The starting design was a nanobody set against an SDR family NAD(P)-dependent oxidoreductase from Pseudomonas. The structures and binding effects described here were all computed, and none was observed experimentally.

Target sequence: MTSTIAIITGAAQGIGAAIARRFVQEGCFVYVTDVNDVLGRATVTALGDRACYLHLDVRSEEDWQRVTTHVLEAHGRLDVVVNNAGITGFEQGAAQHDPEHA

Starting nanobody, numbered sequentially rather than by an antibody scheme: QVQLVESGGGLVQAGGTLKLSCAASGSISDADAMAWYRQAPGKQRELVASITSKGFTDYADSVKGRFTISKDNAENTLYLRMNSLKPEDTAVYYCKAIRTTREDLDKYWGQGTQVTVSS

Here is the predicted structure of the unmutated complex.
């Protein structure tokens, strides 16, 4: 019983949390990642047993290495990364901060 | 420091069943996941099965449908029930606690338990 394993950035609230909810509804196992640990843990509690919270600052190479290592150790694979924190920085019609290119 | 002790291995005929246990010396309730790995002589250690803190399970393709991972947080014990064993399952089996901090958790390999499946 192999589920799709996903990481979603900026997923503690807002659009990111909505994406996480949709992925869980589609049968994925989702890593909700954010810098706001309190909101992130609350979101994961609401999503049930197909979600897990990990702290991730998208600007930090160390955080990316820690998160991806964790996911690979736990599942042996990582299928999808949704960089929502970067997406909110690239919304249509406006240039915004992009943590991955800072 | 939490220590992990694997047990339940042994010699078994092909088609047989074994149940492995992994006893922890401290609480495992705060681990993000627990997993079983195995290593055959001359090969790299590979993930066999994992279970998250909330009970979501994942399996290597080679063991799907044959192996079942479970845990008992009250007993601080991880299990692996192995059915329909094949000679290819022969390996030393290890358990591991997976947490967000790499330094502490990366050092939690036990001695392992030998599983030998004869044809």
């Amino acid at each position: 019983m192999t589920s799709t394993i996903a990481i979603i950035t900026g997923a503690a609230q807002g659009i990111g949390a909505a994406i996480a909810r949709r992925f869980v509804q589609e049968g994925c196992f989702v890593y909700v990642t954010d810098v706001n640990d309190v909101l992130g843990r609350a979101t994961v509690t609401a999503l049930g047993d197909r979600a897990c919270y990990l702290h991730l600052d998208v600007r930090s190479e160390e955080d990316w290495q820690r998160v991806t290592t964790h996911v690979l150790e736990a599942h042996g694979r990582l299928d999808v990364v949704v960089n929502n924190a970067g997406i909110t920085g690239f919304e249509q019609g406006a240039a915004q901060h992009d943590p991955e290119h800072a | 420091q939490v220590q992990l002790v694997e047990s339940g291995g042994g010699l078994v005929q092909a088609g047989g069943t074994l149940k492995l246990s992994c006893a922890a010396s401290g609480s495992i309730s705060d681990a993000d996941a627990m997993a079983w790995y195995r290593q055959a002589p001359g090969k790299q250690r590979e993930l066999v099965a994992s279970i998250t803190s909330k009970g979501f399970t994942d399996y290597a393709d080679s063991v799907k449908g044959r192996f079942t991972i479970s845990k008992d947080n009250a007993e601080n014990t991880l299990y692996l029930r192995m059915n329909s064993l094949k000679p290819e399952d022969t390996a030393v089996y290890y358990c591991k606690a997976i947490r967000t901090t790499r330094e502490d958790l990366d050092k939690y390999w036990g001695q392992g338990t030998q599983v030998t499946v004869s044809s």

The binder's CDR3 lay along a target helix, with Ile98 against His70, Glu73 and Ala74. Binder Lys96 formed a salt bridge with Glu73, although the like-charged Asp106 was also close. In CDR2, Phe56 rested among the target's Ser3, Phe29, Arg50 and His75, while Asp58 engaged its His75 and Arg77. Each round edited the template, the best design up to that point, and was compared with it.

## Round 1: position 54

Lys54→Ser, in CDR2, was expected to hurt badly. The lysine had hydrogen-bonded to the target's Gly48 backbone and leaned on Asp49, whereas the variant could not be placed reliably. Losing that reach may have mattered in this particular template.

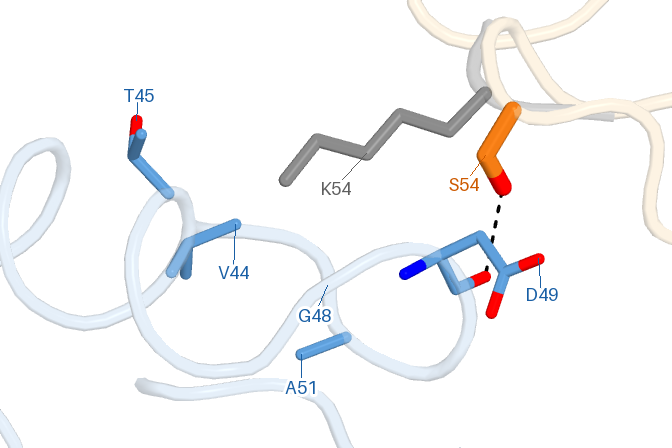
Lys54→Ser near target Gly48 and Asp49, with the old side chain gray, the new one orange and target residues blue. The close-ups each come from a single predicted structure, whose polar contacts are dashed; only those that persist from model to model count as bonds in the text.

## Round 2: position 56

Phe56→Leu, also in CDR2, was predicted to hurt severely. No dependable binding arrangement emerged. Leucine is hydrophobic too, but probably could not replace the flat ring lying against the target's Ser3, Phe29, Arg50 and His75.

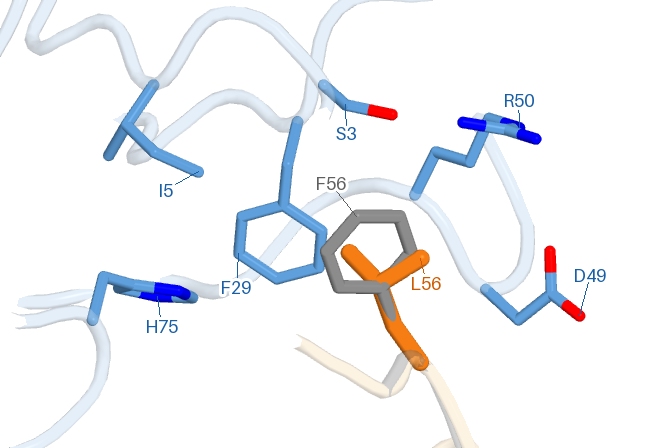
Phe56→Leu, laid onto the earlier pose, near target Ser3, Phe29, Arg50 and His75.

## Round 3: position 107

Lys107→Arg, in CDR3, was expected to help greatly and entered the template. The lysine had made no lasting target contact, but arginine formed a salt bridge with the target's Glu73. Since both are positive, arginine's longer reach and broad guanidinium group probably made the difference. Binder Lys64 lost its hydrogen bond to target Thr2.

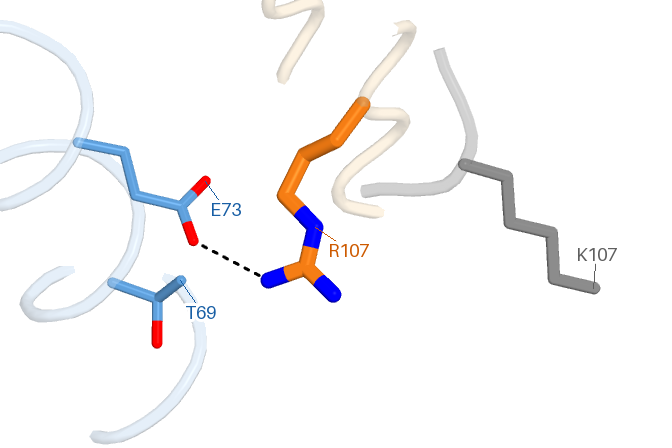
Lys107→Arg near target Thr69 and Glu73, with the old binder laid onto the new pose.

## Round 4: position 56

With Phe56→Tyr, the edit was expected to hurt. The new hydroxyl allowed a hydrogen bond to the target's Ser3, and the ring met Phe29 and Arg50 but left His75. The polar gain apparently did not repay the altered packing.

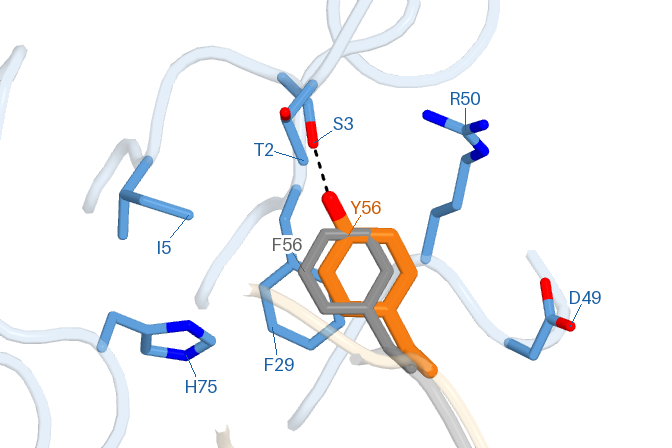
Phe56→Tyr among target Ser3, Phe29, Arg50 and His75.

## Round 5: position 32

Asp32→Asn, in CDR1, was expected to help and was carried forward. Both side chains rested on the target's His70, and binder Lys64 regained its bond to target Thr2. The local contacts did not explain the gain, though shedding a negative charge near the helix bearing Glu73 may have contributed.

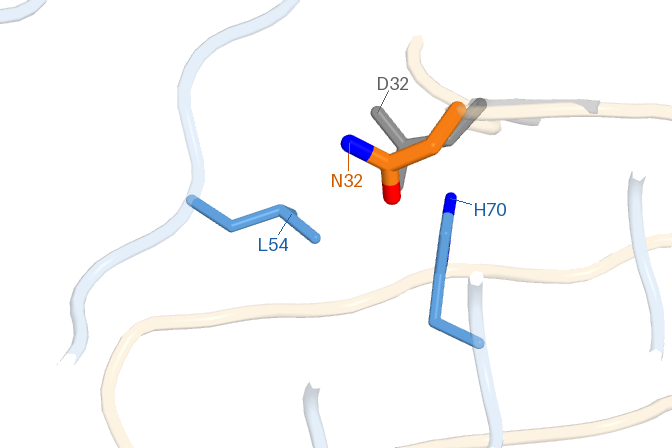
Asp32→Asn beside target Leu54 and His70.

## Round 6: position 54

Lys54→Ser, tried on the updated template, was expected to make little difference, and lysine stayed. Serine kept contact with the target's Asp49 and bonded to its backbone instead of Gly48's. The contrast with round 1 suggests that the intervening edits had made the interface less dependent on this lysine.

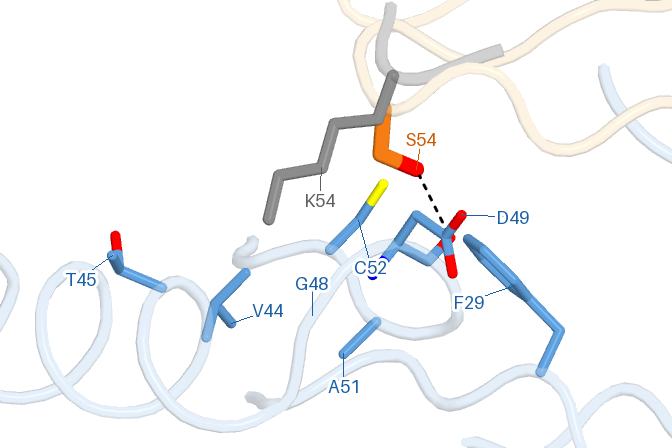
Lys54→Ser beside target Gly48 and Asp49.

## Round 7: position 105

In CDR3, Leu105→Phe was predicted to hurt. The ring kept leucine's contacts with the target's Arg66 and Thr69 and added His70. However, hydrogen bonds from binder Asp58 to target His75 and from the binder's Glu103 backbone to Arg66 disappeared, suggesting that the extra bulk shifted the fit.

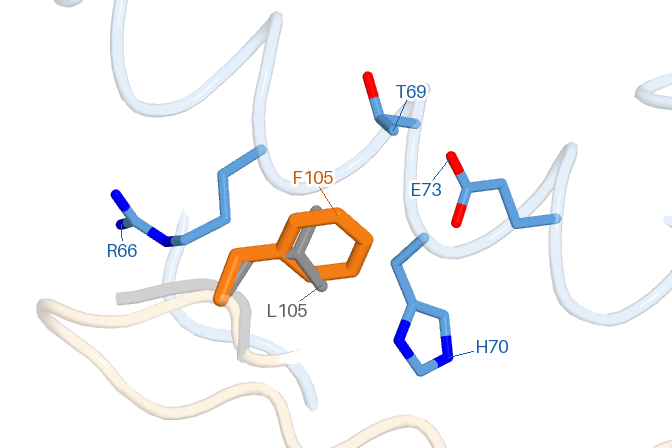
Leu105→Phe near target Arg66, Thr69, His70 and Glu73.

## Round 8: position 105

Leu105→Thr was expected to hurt considerably. Threonine left the target's Thr69 and only grazed Arg66, and binder Asp58 lost its bond to target His75. A short side chain that branches right beside the backbone may fit poorly here.

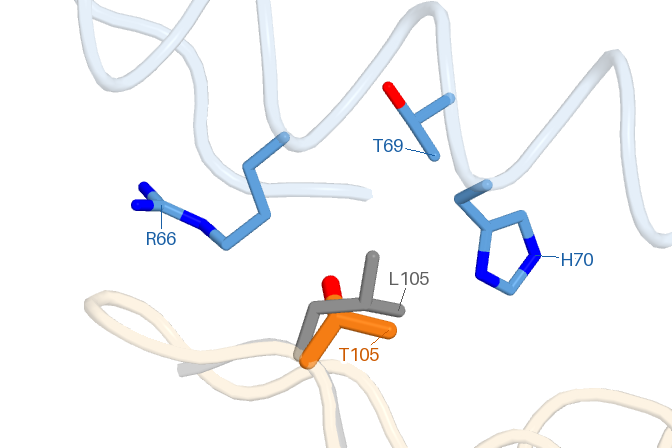
Leu105→Thr near target Arg66, Thr69 and His70.

## Round 9: position 32

Asn32→Ser left predicted binding about the same, so asparagine remained. Serine merely brushed the target's His70. Close packing there thus seemed dispensable, consistent with the earlier gain having come from removing charge.

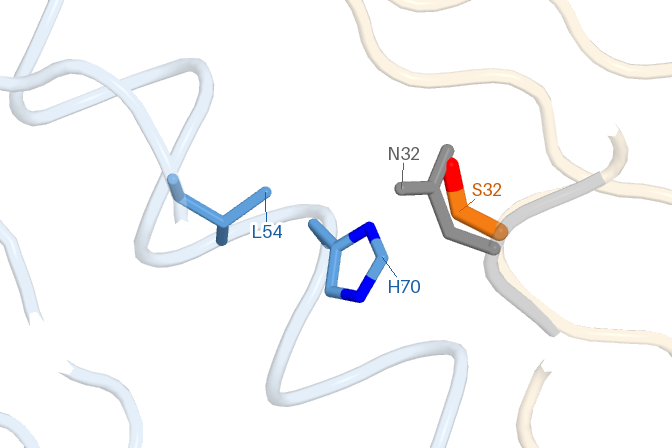
Asn32→Ser beside target Leu54 and His70.

## Round 10: position 105

The forecast for Leu105→His was that it would hurt greatly. Histidine gave up the target's Arg66 and Thr69 without finding another steady partner. Binder Thr100, Thr101 and Arg102 also lost polar links to target His70, Arg66 and Asp37, respectively. Binder Ser50 gained packing against target Ala74, but much of CDR3 appeared to have loosened.

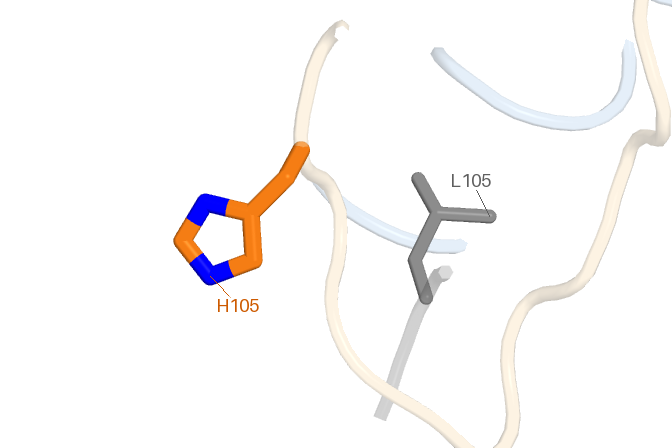
Leu105→His, with the old binder laid onto the new pose and no target residue close enough to draw.

## Round 11: position 98

Ile98→Ala, in CDR3, was expected to hurt substantially. Isoleucine had lain against the target's Glu73 and Ala74, and without it the binder had no convincing placement. A lone methyl group probably left too much space against the helix.

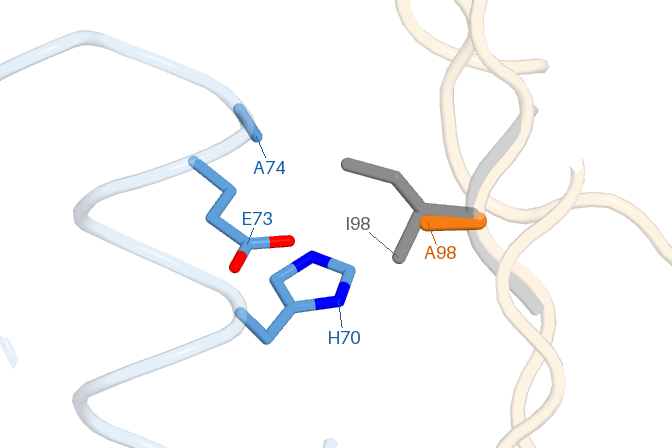
Ile98→Ala, laid onto the earlier pose, near target His70, Glu73 and Ala74.

## Round 12: position 103

Glu103→Arg, in CDR3, was expected neither to help nor to hurt appreciably and was not kept. Both residues hydrogen-bonded to the target's Arg66 through their own backbone, which plausibly explains why even a charge reversal mattered so little.

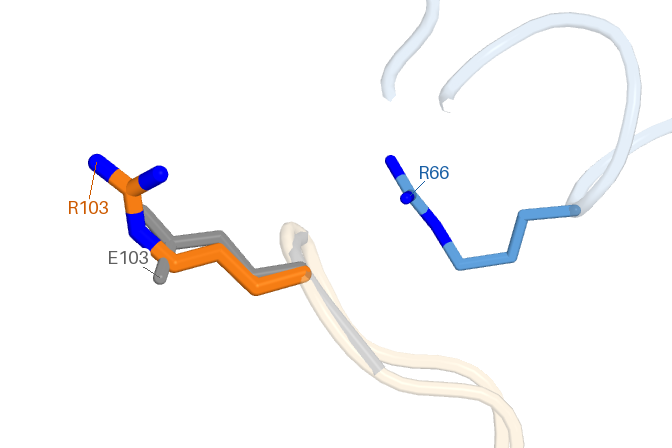
Glu103→Arg beside target Arg66.

## Round 13: position 33

Ala33→Val, in CDR1, was expected to help and joined the template. Alanine had scarcely reached the target's Ala74, whereas valine sat against it. The added methyl groups probably filled a small nonpolar gap.

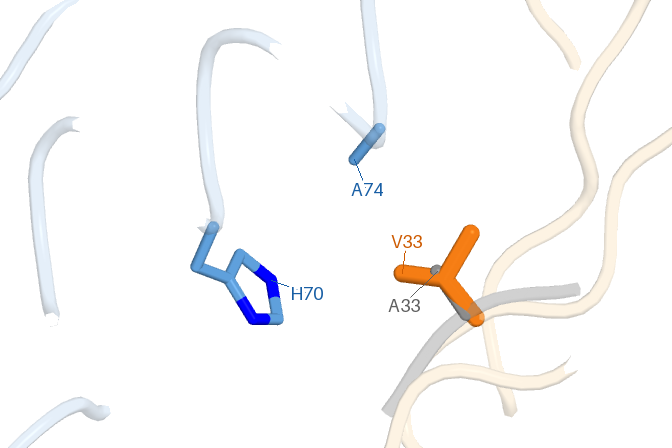
Ala33→Val near target His70 and Ala74.

## Round 14: position 105

Leu105→Val was predicted to hurt markedly. Leucine now spanned the target's Arg66, Thr69 and His70, but valine reached only Arg66. Its resemblance to threonine suggested a problem of shape that hydrophobicity could not remedy.

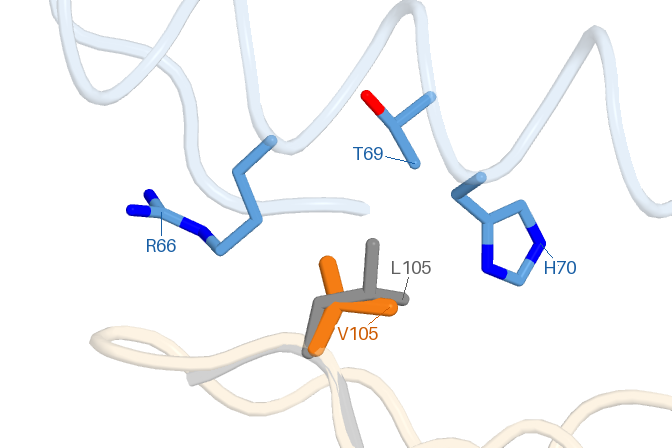
Leu105→Val near target Arg66, Thr69 and His70.

## Round 15: position 105

For Leu105→Asn, little change was expected, and leucine was retained. Asparagine also touched only the target's Arg66, and binder Arg102 lost its backbone bond to that residue, so the contacts did not explain the tolerance. Like leucine, asparagine branches one carbon farther out than valine or threonine and has no ring, which may suit this site.

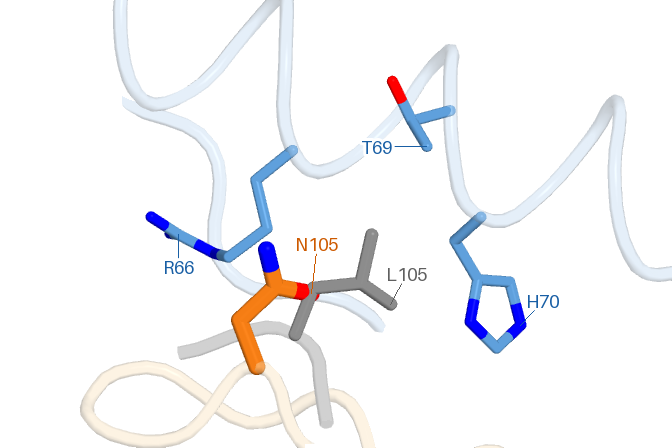
Leu105→Asn near target Arg66, Thr69 and His70.

## Round 16: position 50

Ser50→Leu, in CDR2, was expected to be roughly neutral and was not adopted. A hydrogen bond to the target's Ala74 backbone gave way to packing against Met1 and His75. Binder Asp58 traded target His75 and Arg77 for the Thr2 backbone, while binder Leu47 and Lys54 gained contacts with target Met1 and Ala51, respectively. Gains and losses seemingly cancelled.

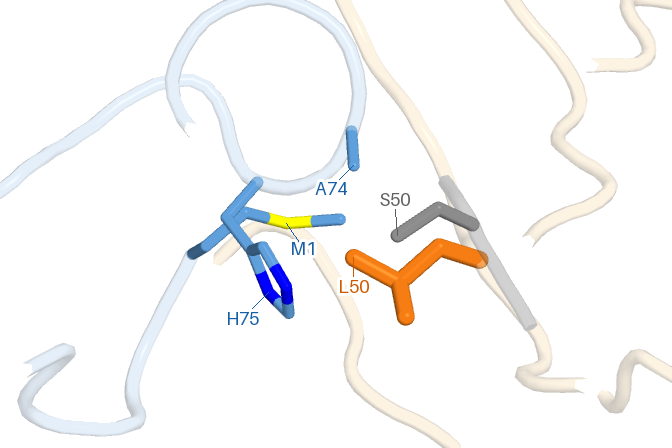
Ser50→Leu near target Met1, Ala74 and His75.

## Round 17: position 56

Phe56→His was expected to hurt. Histidine hydrogen-bonded to the target's Ser3 and kept Phe29 but lost Arg50 and His75. Binder Lys54 gained a bond to the target's Ala51 backbone, while Asp58 lost its salt bridge with target Arg77. As with tyrosine, a polar ring seemed a poorer fit.

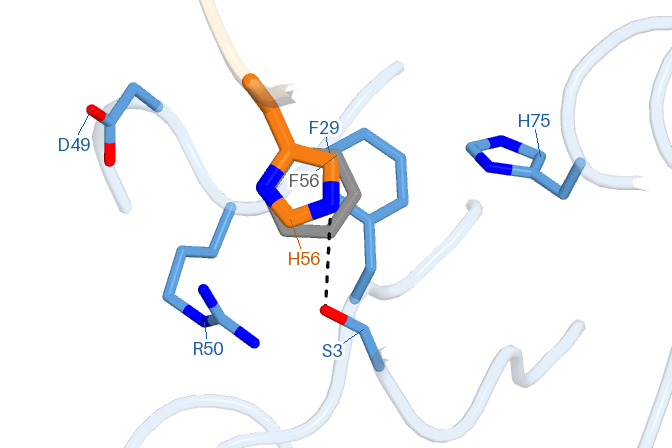
Phe56→His among target Ser3, Phe29, Arg50 and His75.

## What the target favors

The best design carried Asp32→Asn + Ala33→Val + Lys107→Arg. It had a confidently modelled interface and was predicted to bind far better than the start.

Final sequence: QVQLVESGGGLVQAGGTLKLSCAASGSISDANVMAWYRQAPGKQRELVASITSKGFTDYADSVKGRFTISKDNAENTLYLRMNSLKPEDTAVYYCKAIRTTREDLDRYWGQGTQVTVSS

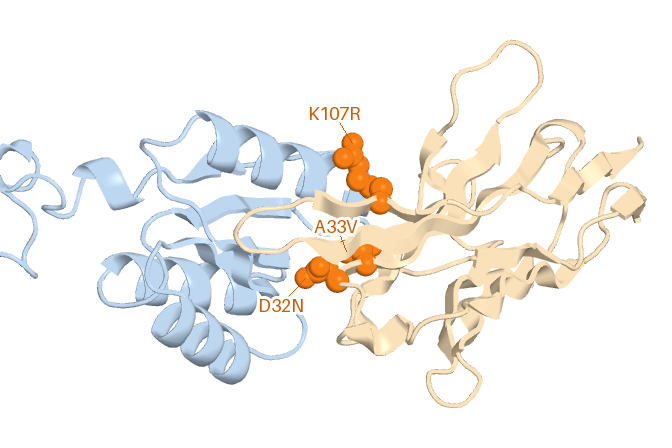
The whole final complex, with the target pale blue, the binder pale orange and the side chains that differ from the start as orange spheres.

The predictions favor a binder that grips the target helix from Arg66 to Ala74. Target Glu73 is best met by positive side chains, with Arg107 joining Lys96, and by nonpolar bulk at binder position 98. Valine at 33 suits target Ala74, and a neutral residue at 32 is preferred to aspartate. Leucine fits at 105, where asparagine is tolerated.

Beside the helix, the predictions favor phenylalanine at binder position 56, against target Phe29 and His75. Binder positions 50 and 103 each tolerated the substitution tried, while serine at 54 was acceptable only in a later template. The choices to avoid are alanine at 98, rings or short beta-branched side chains at 105, and leucine or polar rings at 56, even when the latter add a hydrogen bond.